Interviewer: A histidine, the only one at this site, sits in a loop beside a lysine. The target is an ASCH domain-containing protein from Alphaproteobacteria, and the binder is an antibody Fv.

Target sequence: MPALNFRKEFAEMVRSGRKRQTIRAYRKDGRDPKVGDTLYLYVGMRTKGCRLLGEHKCTSVEGIALGSNGRMYTKHGRVEIEREDDVAERDGFASFDEMVAWFRKVHGLPFDGLLIRW

Starting antibody: VH: QVQLVQSGAEVKKPGASVKVSCKASGYTFTDYSIHWVRQAPGQGLEWMGYISPNGAETKYNEKFKGKATMTSDTSASTAYMELSSLRSDDTAVYYCARDSKYRIGLVYWGQGTTVTVSS VL: DIVMTQSPSTLSASVGDRVTITCKASQSIERFLAWYQQKPGKAPKLLISDASKLASGVPSRFSGSGSGTEFTLTISSLQPDDFATYFCQQGEWSSRTFGQGTKLEIK

Predicted structure:
């Protein structure tokens, strides 16, 4: 049921299964993905180039924050550097610092949202 | 409705052990951690630690390492805290509390278990 | 370890007053601060998470603000039910330290 749109730069990683997670802001309607939902993954939604990249069961949904200090947080507090690096790699970035720079530029910091995995 | 129901009050002698239970209901037990917080008579709150429901993740306040042992029984939706080598300054009310799904904060609390350690 | 210092330790106020309680952290905790209310003989009740997010069912006269090292809990118009002890708790990284508490008493 939930449909997730991806930027072109991530599309092939999503399609191939190399990228099996995404980080999203909370939905305004509160209807965020839940564990067990079928996720429909697209590129180019609402355009002529719309393409289904795959459909997968959601295996994990976790609240996260990226602080203005460039660190990652969960409800259990600040995460270990190893986990920051793991999240960034699985999200399609070469490093956590690159991921944070991308989020600062695209969304602004601080950023609150969900880490969604399939 | 979410409920956390704790075991009853305990009176112990110095050197003994006590195990407090916290039975959860009204929610999916595996989605949340259980925290333990103590409050000595007339004093403030002290965070003791948390345990994930499957027992794979625990975090202890350094003050209570070696004193407290946190476990859980997922099939019974129950968390436990054992205090060893009790001393009189372990006299307190011990609360279990469930965290939030996404934010910090302890949303639901048990009624508390009074542990009295006296000779 | 992060030390959380509340001020004042005791506050006397009248129904209808605007009340502010301050919590200061010894190091930055970002916005990861919670506020609790506790009445004698009862478990604490969560009021605010993440410095400013009102918990479900909590009256809108309660609000929280702050980030970094200084945080406030404000009650805009004090009601009889609000006389209690208030605690802050940091949720940064590890020790989850509580402040020492602020007792709010009827004047």
């Amino acid at each position: 049921m939930p449909a997730l749109n991806f930027r072109k730069e991530f599309a092939e990683m999503v399609r191939s299964g190399r990228k099996r997670q995404t980080i999203r802001a909370y939905r305004k309607d509160g209807r965020d993905p839940k564990v067990g939902d079928t996720l429909y993954l697209y590129v180019g939604m609402r355009t002529k180039g719309c393409r289904l990249l795959g459909e997968h069961k959601c295996t994990s949904v976790e609240g996260i924050a990226l602080g203005s200090n460039g660190r990652m947080y969960t409800k259990h507090g600040r995460v270990e550097i190893e986990r920051e690096d793991d999240v960034a790699e699985r999200d399609g970035f070469a490093s956590f610092d690159e991921m944070v720079a991308w989020f600062r530029k695209v969304h602004g910091l601080p950023f609150d949202g969900l880490l969604i995995r399939w | 409705q979410v409920q956390l129901v704790q075991s009853g009050a305990e009176v112990k002698k110095p050197g003994a052990s006590v195990k407090v239970s916290c039975k959860a209901s009204g929610y999916t037990f595996t989605d949340y951690s259980i925290h333990w917080v103590r409050q000595a008579p007339g004093q403030g709150l002290e965070w003791m630690g948390y345990i994930s429901p499957n027992g794979a993740e625990t975090k202890y306040n350094e003050k209570f390492k070696g004193k407290a042992t946190m476990t859980s029984d997922t099939s019974a939706s129950t968390a436990y805290m054992e205090l060893s080598s009790l001393r009189s300054d372990d006299t307190a009310v011990y609360y279990c509390a469930r965290d939030s799904k996404y934010r910090i904060g302890l949303v639901y609390w048990g009624q508390g278990t009074t542990v009295t350690v006296s000779s | 370890d992060i030390v959380m210092t509340q001020s004042p330790s005791t506050l006397s106020a009248s129904v209808g007053d605007r009340v502010t309680i301050t919590c200061k952290a010894s190091q930055s905790i970002e916005r990861f601060l919670a506020w609790y209310q506790q009445k004698p003989g009862k478990a604490p009740k969560l009021l605010i998470s993440d410095a400013s997010k009102l918990a479900s069912g909590v009256p809108s006269r309660f609000s929280g603000s702050g980030s970094g090292t200084e945080f406030t809990l404000t009650i805009s118009s004090l009601q009889p039910d609000d006389f209690a002890t208030y605690f802050c708790q940091q949720g940064e990284w590890s020790s989850r330290t509580f402040g020492q508490g602020t007792k709010l008493e009827i004047k």

How should we read the comparisons?

Designer: Every structure and outcome here is computed by a model, and none is measured. Each mutant is compared with the reference, the best design so far. Numbering runs sequentially along each chain, without an antibody scheme.

Interviewer: What does heavy-chain S100K do in CDR-H3?

Designer: The starting antibody has no reliable placement on the target, so the serine's contacts are unknown. Predicted affinity falls. The mutant's placement is also uncertain, leaving no contacts to explain why.

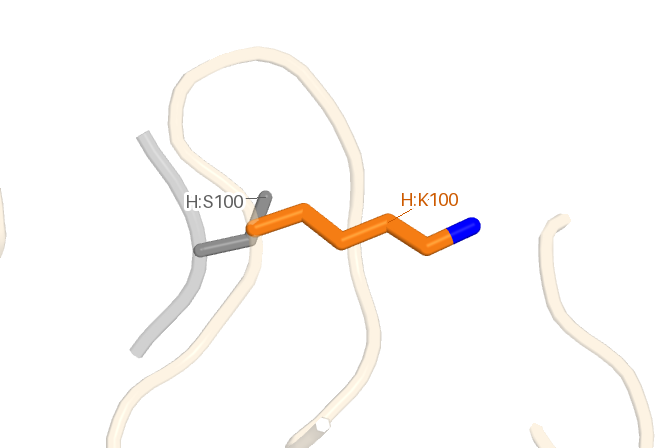
Heavy-chain S100K, with the old side chain gray and the new one orange; target residues, blue in close-ups, are too distant to appear here. Dashes in these pictures mark polar contacts in a single prediction; a bond that most other predictions lack is treated as absent in the text.

Interviewer: And heavy-chain Y32N, in CDR-H1?

Designer: The tyrosine's partners are likewise unknown. The mutant is about level by the score, and the complex remains unsettled.

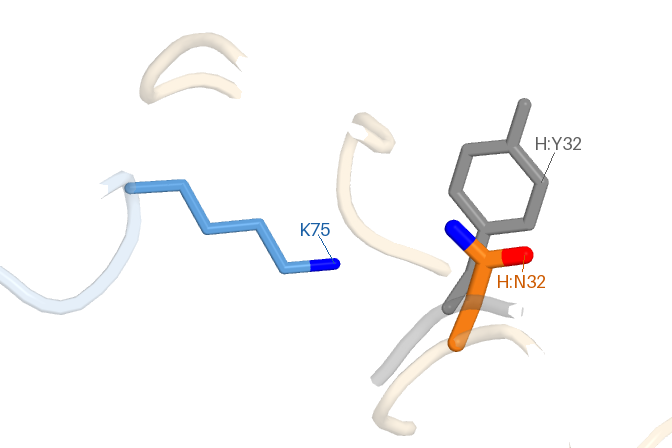
Heavy-chain Y32N with target K75.

Interviewer: What about heavy-chain I104P, in CDR-H3?

Designer: The isoleucine has no assignable contacts either. Predicted affinity rises sharply, and this becomes the reference. The antibody now takes a definite position, with the proline against target K75. Proline restricts the backbone, so it may hold the loop in a shape that fits.

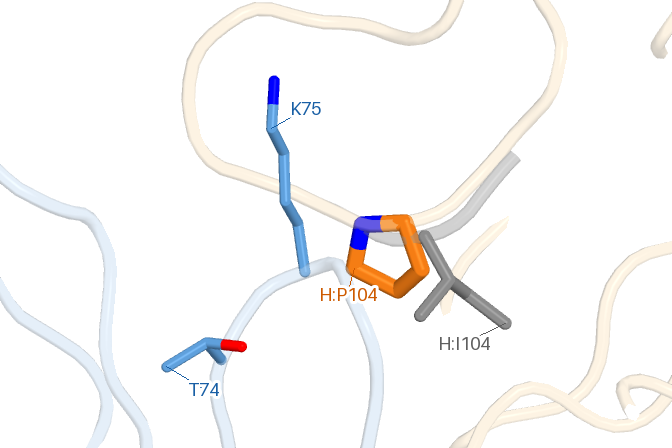
Heavy-chain I104P with target T74 and K75.

Interviewer: How does heavy-chain Y50S fare?

Designer: This CDR-H2 tyrosine rests against target H76. The mutant is far inferior by the score. Its placement becomes uncertain, probably because serine is too small to support the histidine ring.

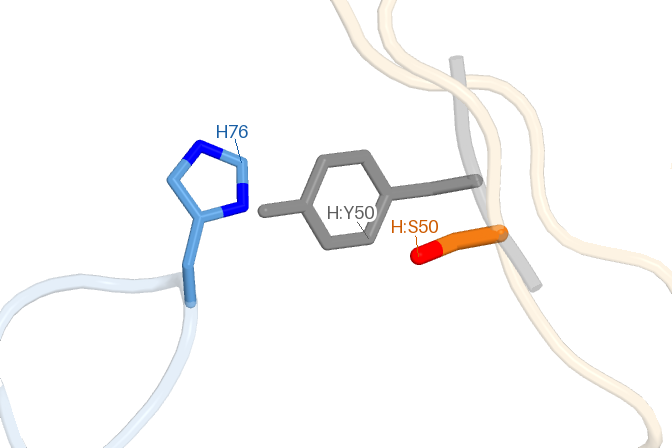
Heavy-chain Y50S with target H76.

Interviewer: And heavy-chain S52E, in the same loop?

Designer: The serine makes no consistent contact with the target. Predicted affinity rises, so the replacement is kept. Glutamate lies against target H76 and hydrogen-bonds to it, suggesting that the longer side chain spans a gap serine cannot.

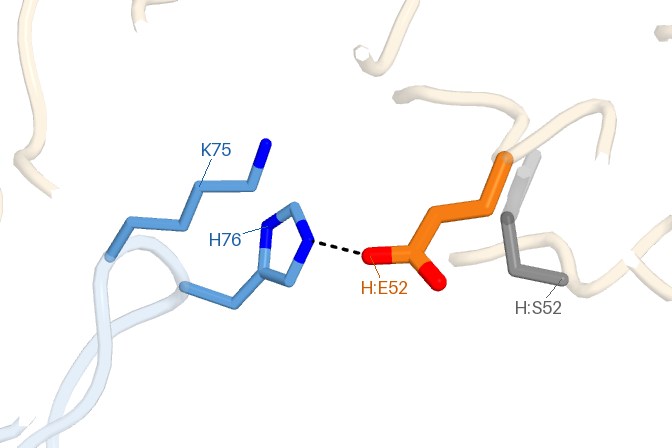
Heavy-chain S52E with target K75 and H76.

Interviewer: What happens with heavy-chain Y32W?

Designer: In the reference, the tyrosine only grazes target K75. Predicted affinity falls steeply. Tryptophan grazes it too, but heavy-chain K101 loses its backbone hydrogen bond to that lysine, and heavy-chain Y102 loses contact with target E62, although light-chain E92 gains a salt bridge to target R78. The bulkier ring may displace CDR-H3.

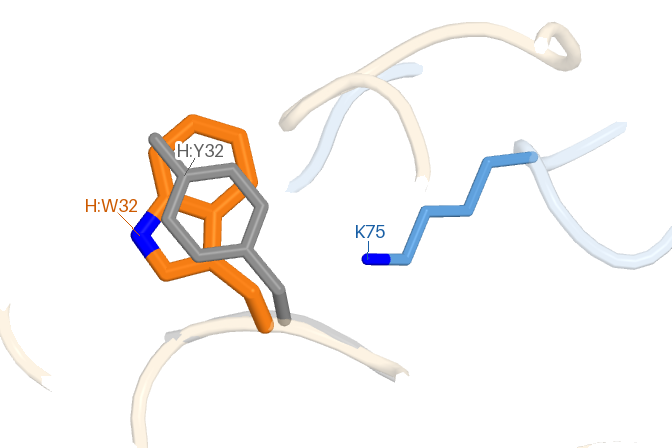
Heavy-chain Y32W with target K75.

Interviewer: What of heavy-chain Y102H?

Designer: This CDR-H3 tyrosine lies across the target's strand residues V61, E62, G63 and L114. By the score, the mutant is inferior. Histidine keeps those contacts and adds a hydrogen bond to the backbone of target G63, but its smaller, more polar ring probably covers this partly hydrophobic patch less well.

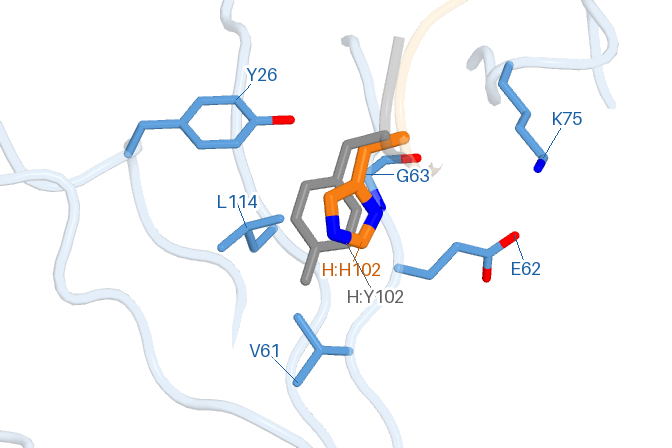
Heavy-chain Y102H with target Y26, V61, E62, G63, K75 and L114.

Interviewer: And heavy-chain Y50F?

Designer: The tyrosine's partner is target H76. Predicted affinity falls. Phenylalanine still meets the histidine, so the contacts do not explain the loss, though the missing hydroxyl seems to matter.

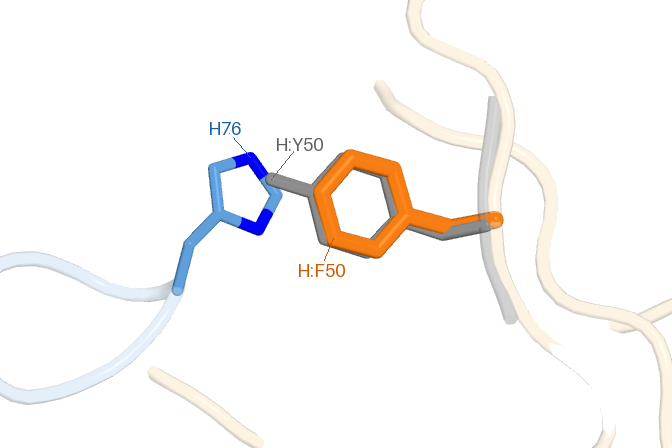
Heavy-chain Y50F with target H76.

Interviewer: How about heavy-chain K101D, in CDR-H3?

Designer: The lysine hydrogen-bonds through its backbone to target K75. This mutant is inferior by a wide margin on the score, and it has no dependable placement. Aspartate offers the same backbone groups, so the reversed charge or shorter side chain may upset the loop's shape.

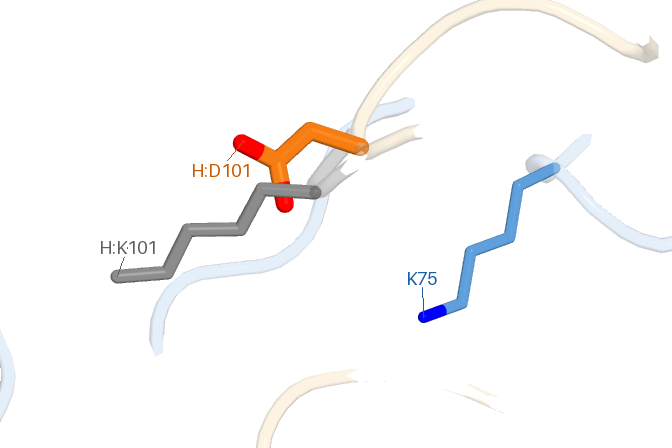
Heavy-chain K101D with target K75.

Interviewer: What does heavy-chain Y50K give?

Designer: It removes the ring that leans on target H76. Predicted affinity falls. Lysine hydrogen-bonds to the histidine, while heavy-chain S33 loses its own bond there. Taken with serine and phenylalanine, this suggests that the position needs both tyrosine's ring and its hydroxyl.

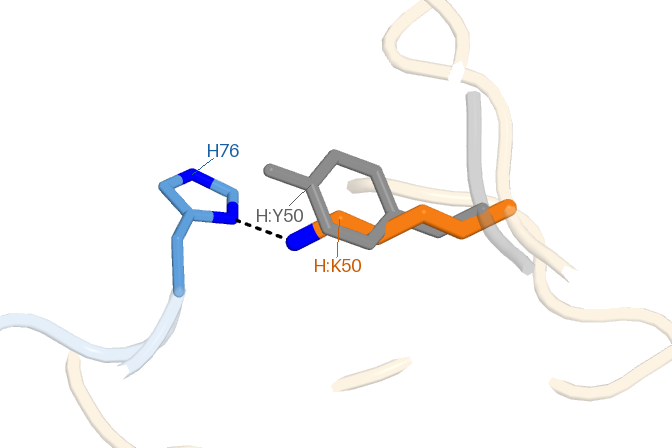
Heavy-chain Y50K with target H76.

Interviewer: And light-chain E92Y, in CDR-L3?

Designer: The glutamate sits against target Y73 and R78, hydrogen-bonding to the former and pairing backbones with the latter. The mutant is inferior by the score. Tyrosine keeps the packing and backbone pairing but trades the bond to target Y73 for one to R78. Light-chain S94 also gains contact and a backbone bond with target H76. Losing a negative charge beside the arginine may outweigh these additions.

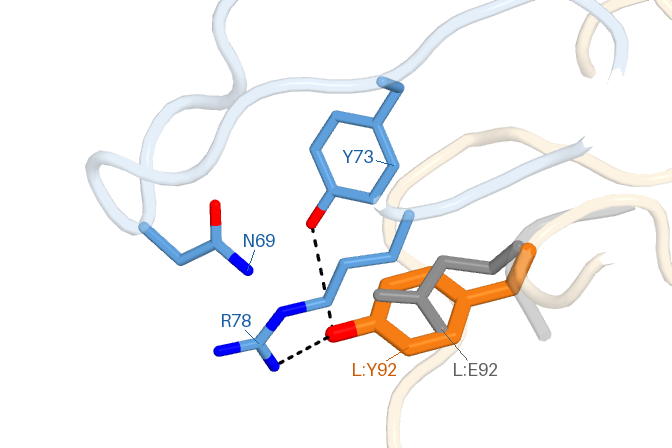
Light-chain E92Y with target N69, Y73 and R78.

Interviewer: What about heavy-chain S100Q?

Designer: The serine's backbone hydrogen-bonds to target K75. Predicted affinity is essentially unchanged, and serine stays. Glutamine keeps the bond, as expected for a backbone contact. The earlier loss with lysine might reflect its charge, but that comparison lacks a reliable structure.

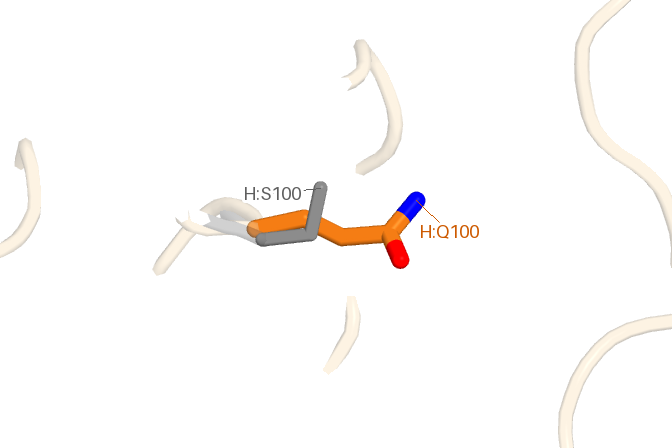
Heavy-chain S100Q, with no target residue near enough to show.

Interviewer: How does light-chain R31N fare?

Designer: This CDR-L1 arginine touches target P110 and forms a salt bridge with target D112. There is a large fall in predicted affinity. Asparagine holds no lasting contact, presumably because it lacks both the reach and the charge.

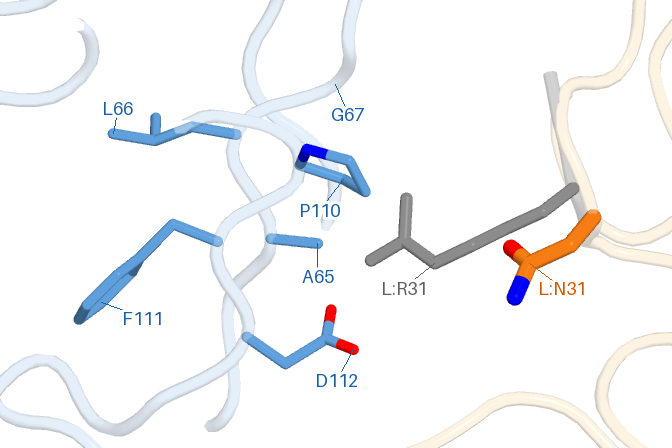
Light-chain R31N with target residues including P110, F111 and D112.

Interviewer: And light-chain W93D, in CDR-L3?

Designer: The tryptophan only brushes target R78. The mutant is superior by the score and becomes the reference. Aspartate's contact is just as slight, but neighbouring light-chain E92 gains a salt bridge to that arginine. A small acidic neighbour may help the pair meet. The same bridge appears with heavy-chain Y32W, however, so it guarantees nothing alone.

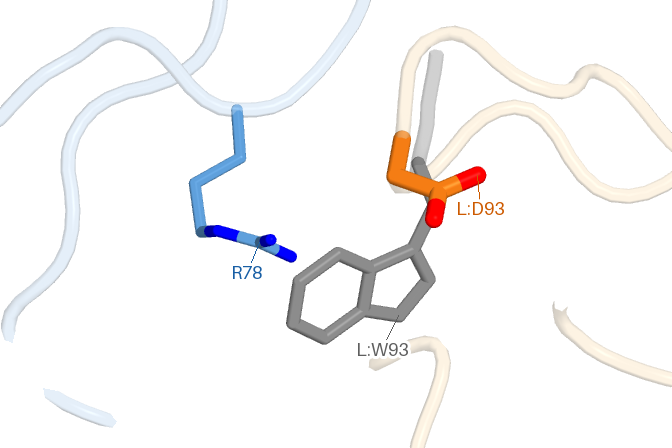
Light-chain W93D with target R78.

Interviewer: What happens with light-chain R31K?

Designer: The arginine still contacts target P110 and D112. Predicted affinity holds about steady, so the reference keeps arginine. Lysine loses the proline contact but retains the salt bridge, while light-chain E30 gains contact with target N69 and a hydrogen bond to its backbone. Set beside asparagine, this suggests that a long, positive side chain is what counts.

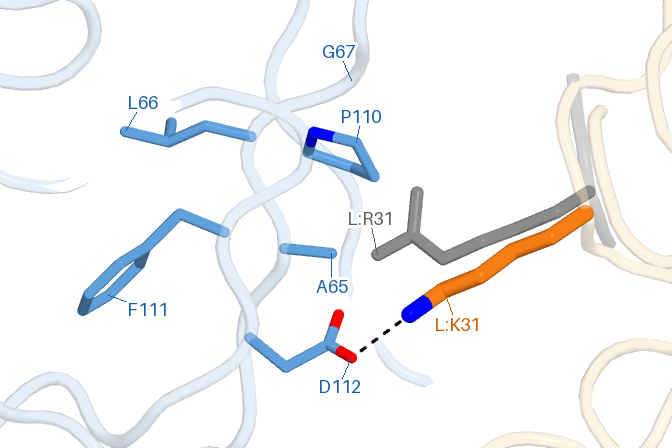
Light-chain R31K with target residues including P110, F111 and D112.

Interviewer: Which design ranks best overall?

Designer: The one carrying heavy-chain I104P and S52E with light-chain W93D. It is far superior to the start by the score, and its interface is confidently predicted.

Its sequence: VH: QVQLVQSGAEVKKPGASVKVSCKASGYTFTDYSIHWVRQAPGQGLEWMGYIEPNGAETKYNEKFKGKATMTSDTSASTAYMELSSLRSDDTAVYYCARDSKYRPGLVYWGQGTTVTVSS VL: DIVMTQSPSTLSASVGDRVTITCKASQSIERFLAWYQQKPGKAPKLLISDASKLASGVPSRFSGSGSGTEFTLTISSLQPDDFATYFCQQGEDSSRTFGQGTKLEIK

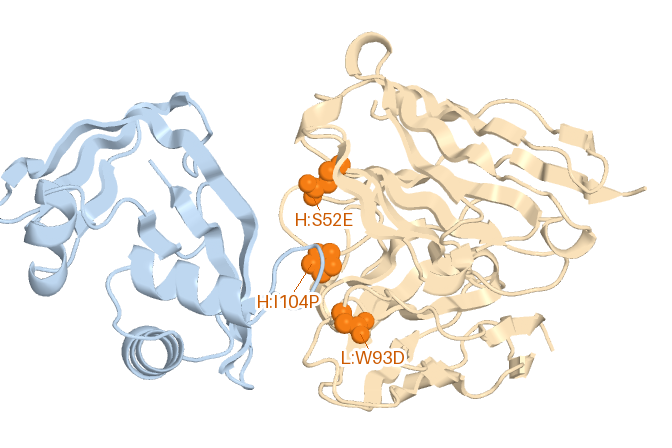
The whole final complex, with the target pale blue, the antibody pale orange and the side chains that differ from the start as orange spheres.

Interviewer: So what does this target want from a binder?

Designer: The predictions favor surrounding its loop residues K75 and H76. Target K75 meets a salt bridge from heavy-chain D99, the backbones of heavy-chain S100 and K101, and a rigid proline at heavy-chain 104. Target H76 is best served by tyrosine at heavy-chain 50 and glutamate at 52, alongside heavy-chain S33.

Around that core, they favor tyrosine at heavy-chain 102 to cover the strands, and complementary charges on either side. That means acids at light-chain 92 and 93 near target R78, and arginine or lysine at light-chain 31 for target D112, which also pairs with heavy-chain R103 and light-chain K53.

They disfavor tryptophan at heavy-chain 32, lysine at heavy-chain 100, aspartate at heavy-chain 101 and a short, neutral residue at light-chain 31. They also argue against giving up a well-seated ring or a matching charge for a new hydrogen bond.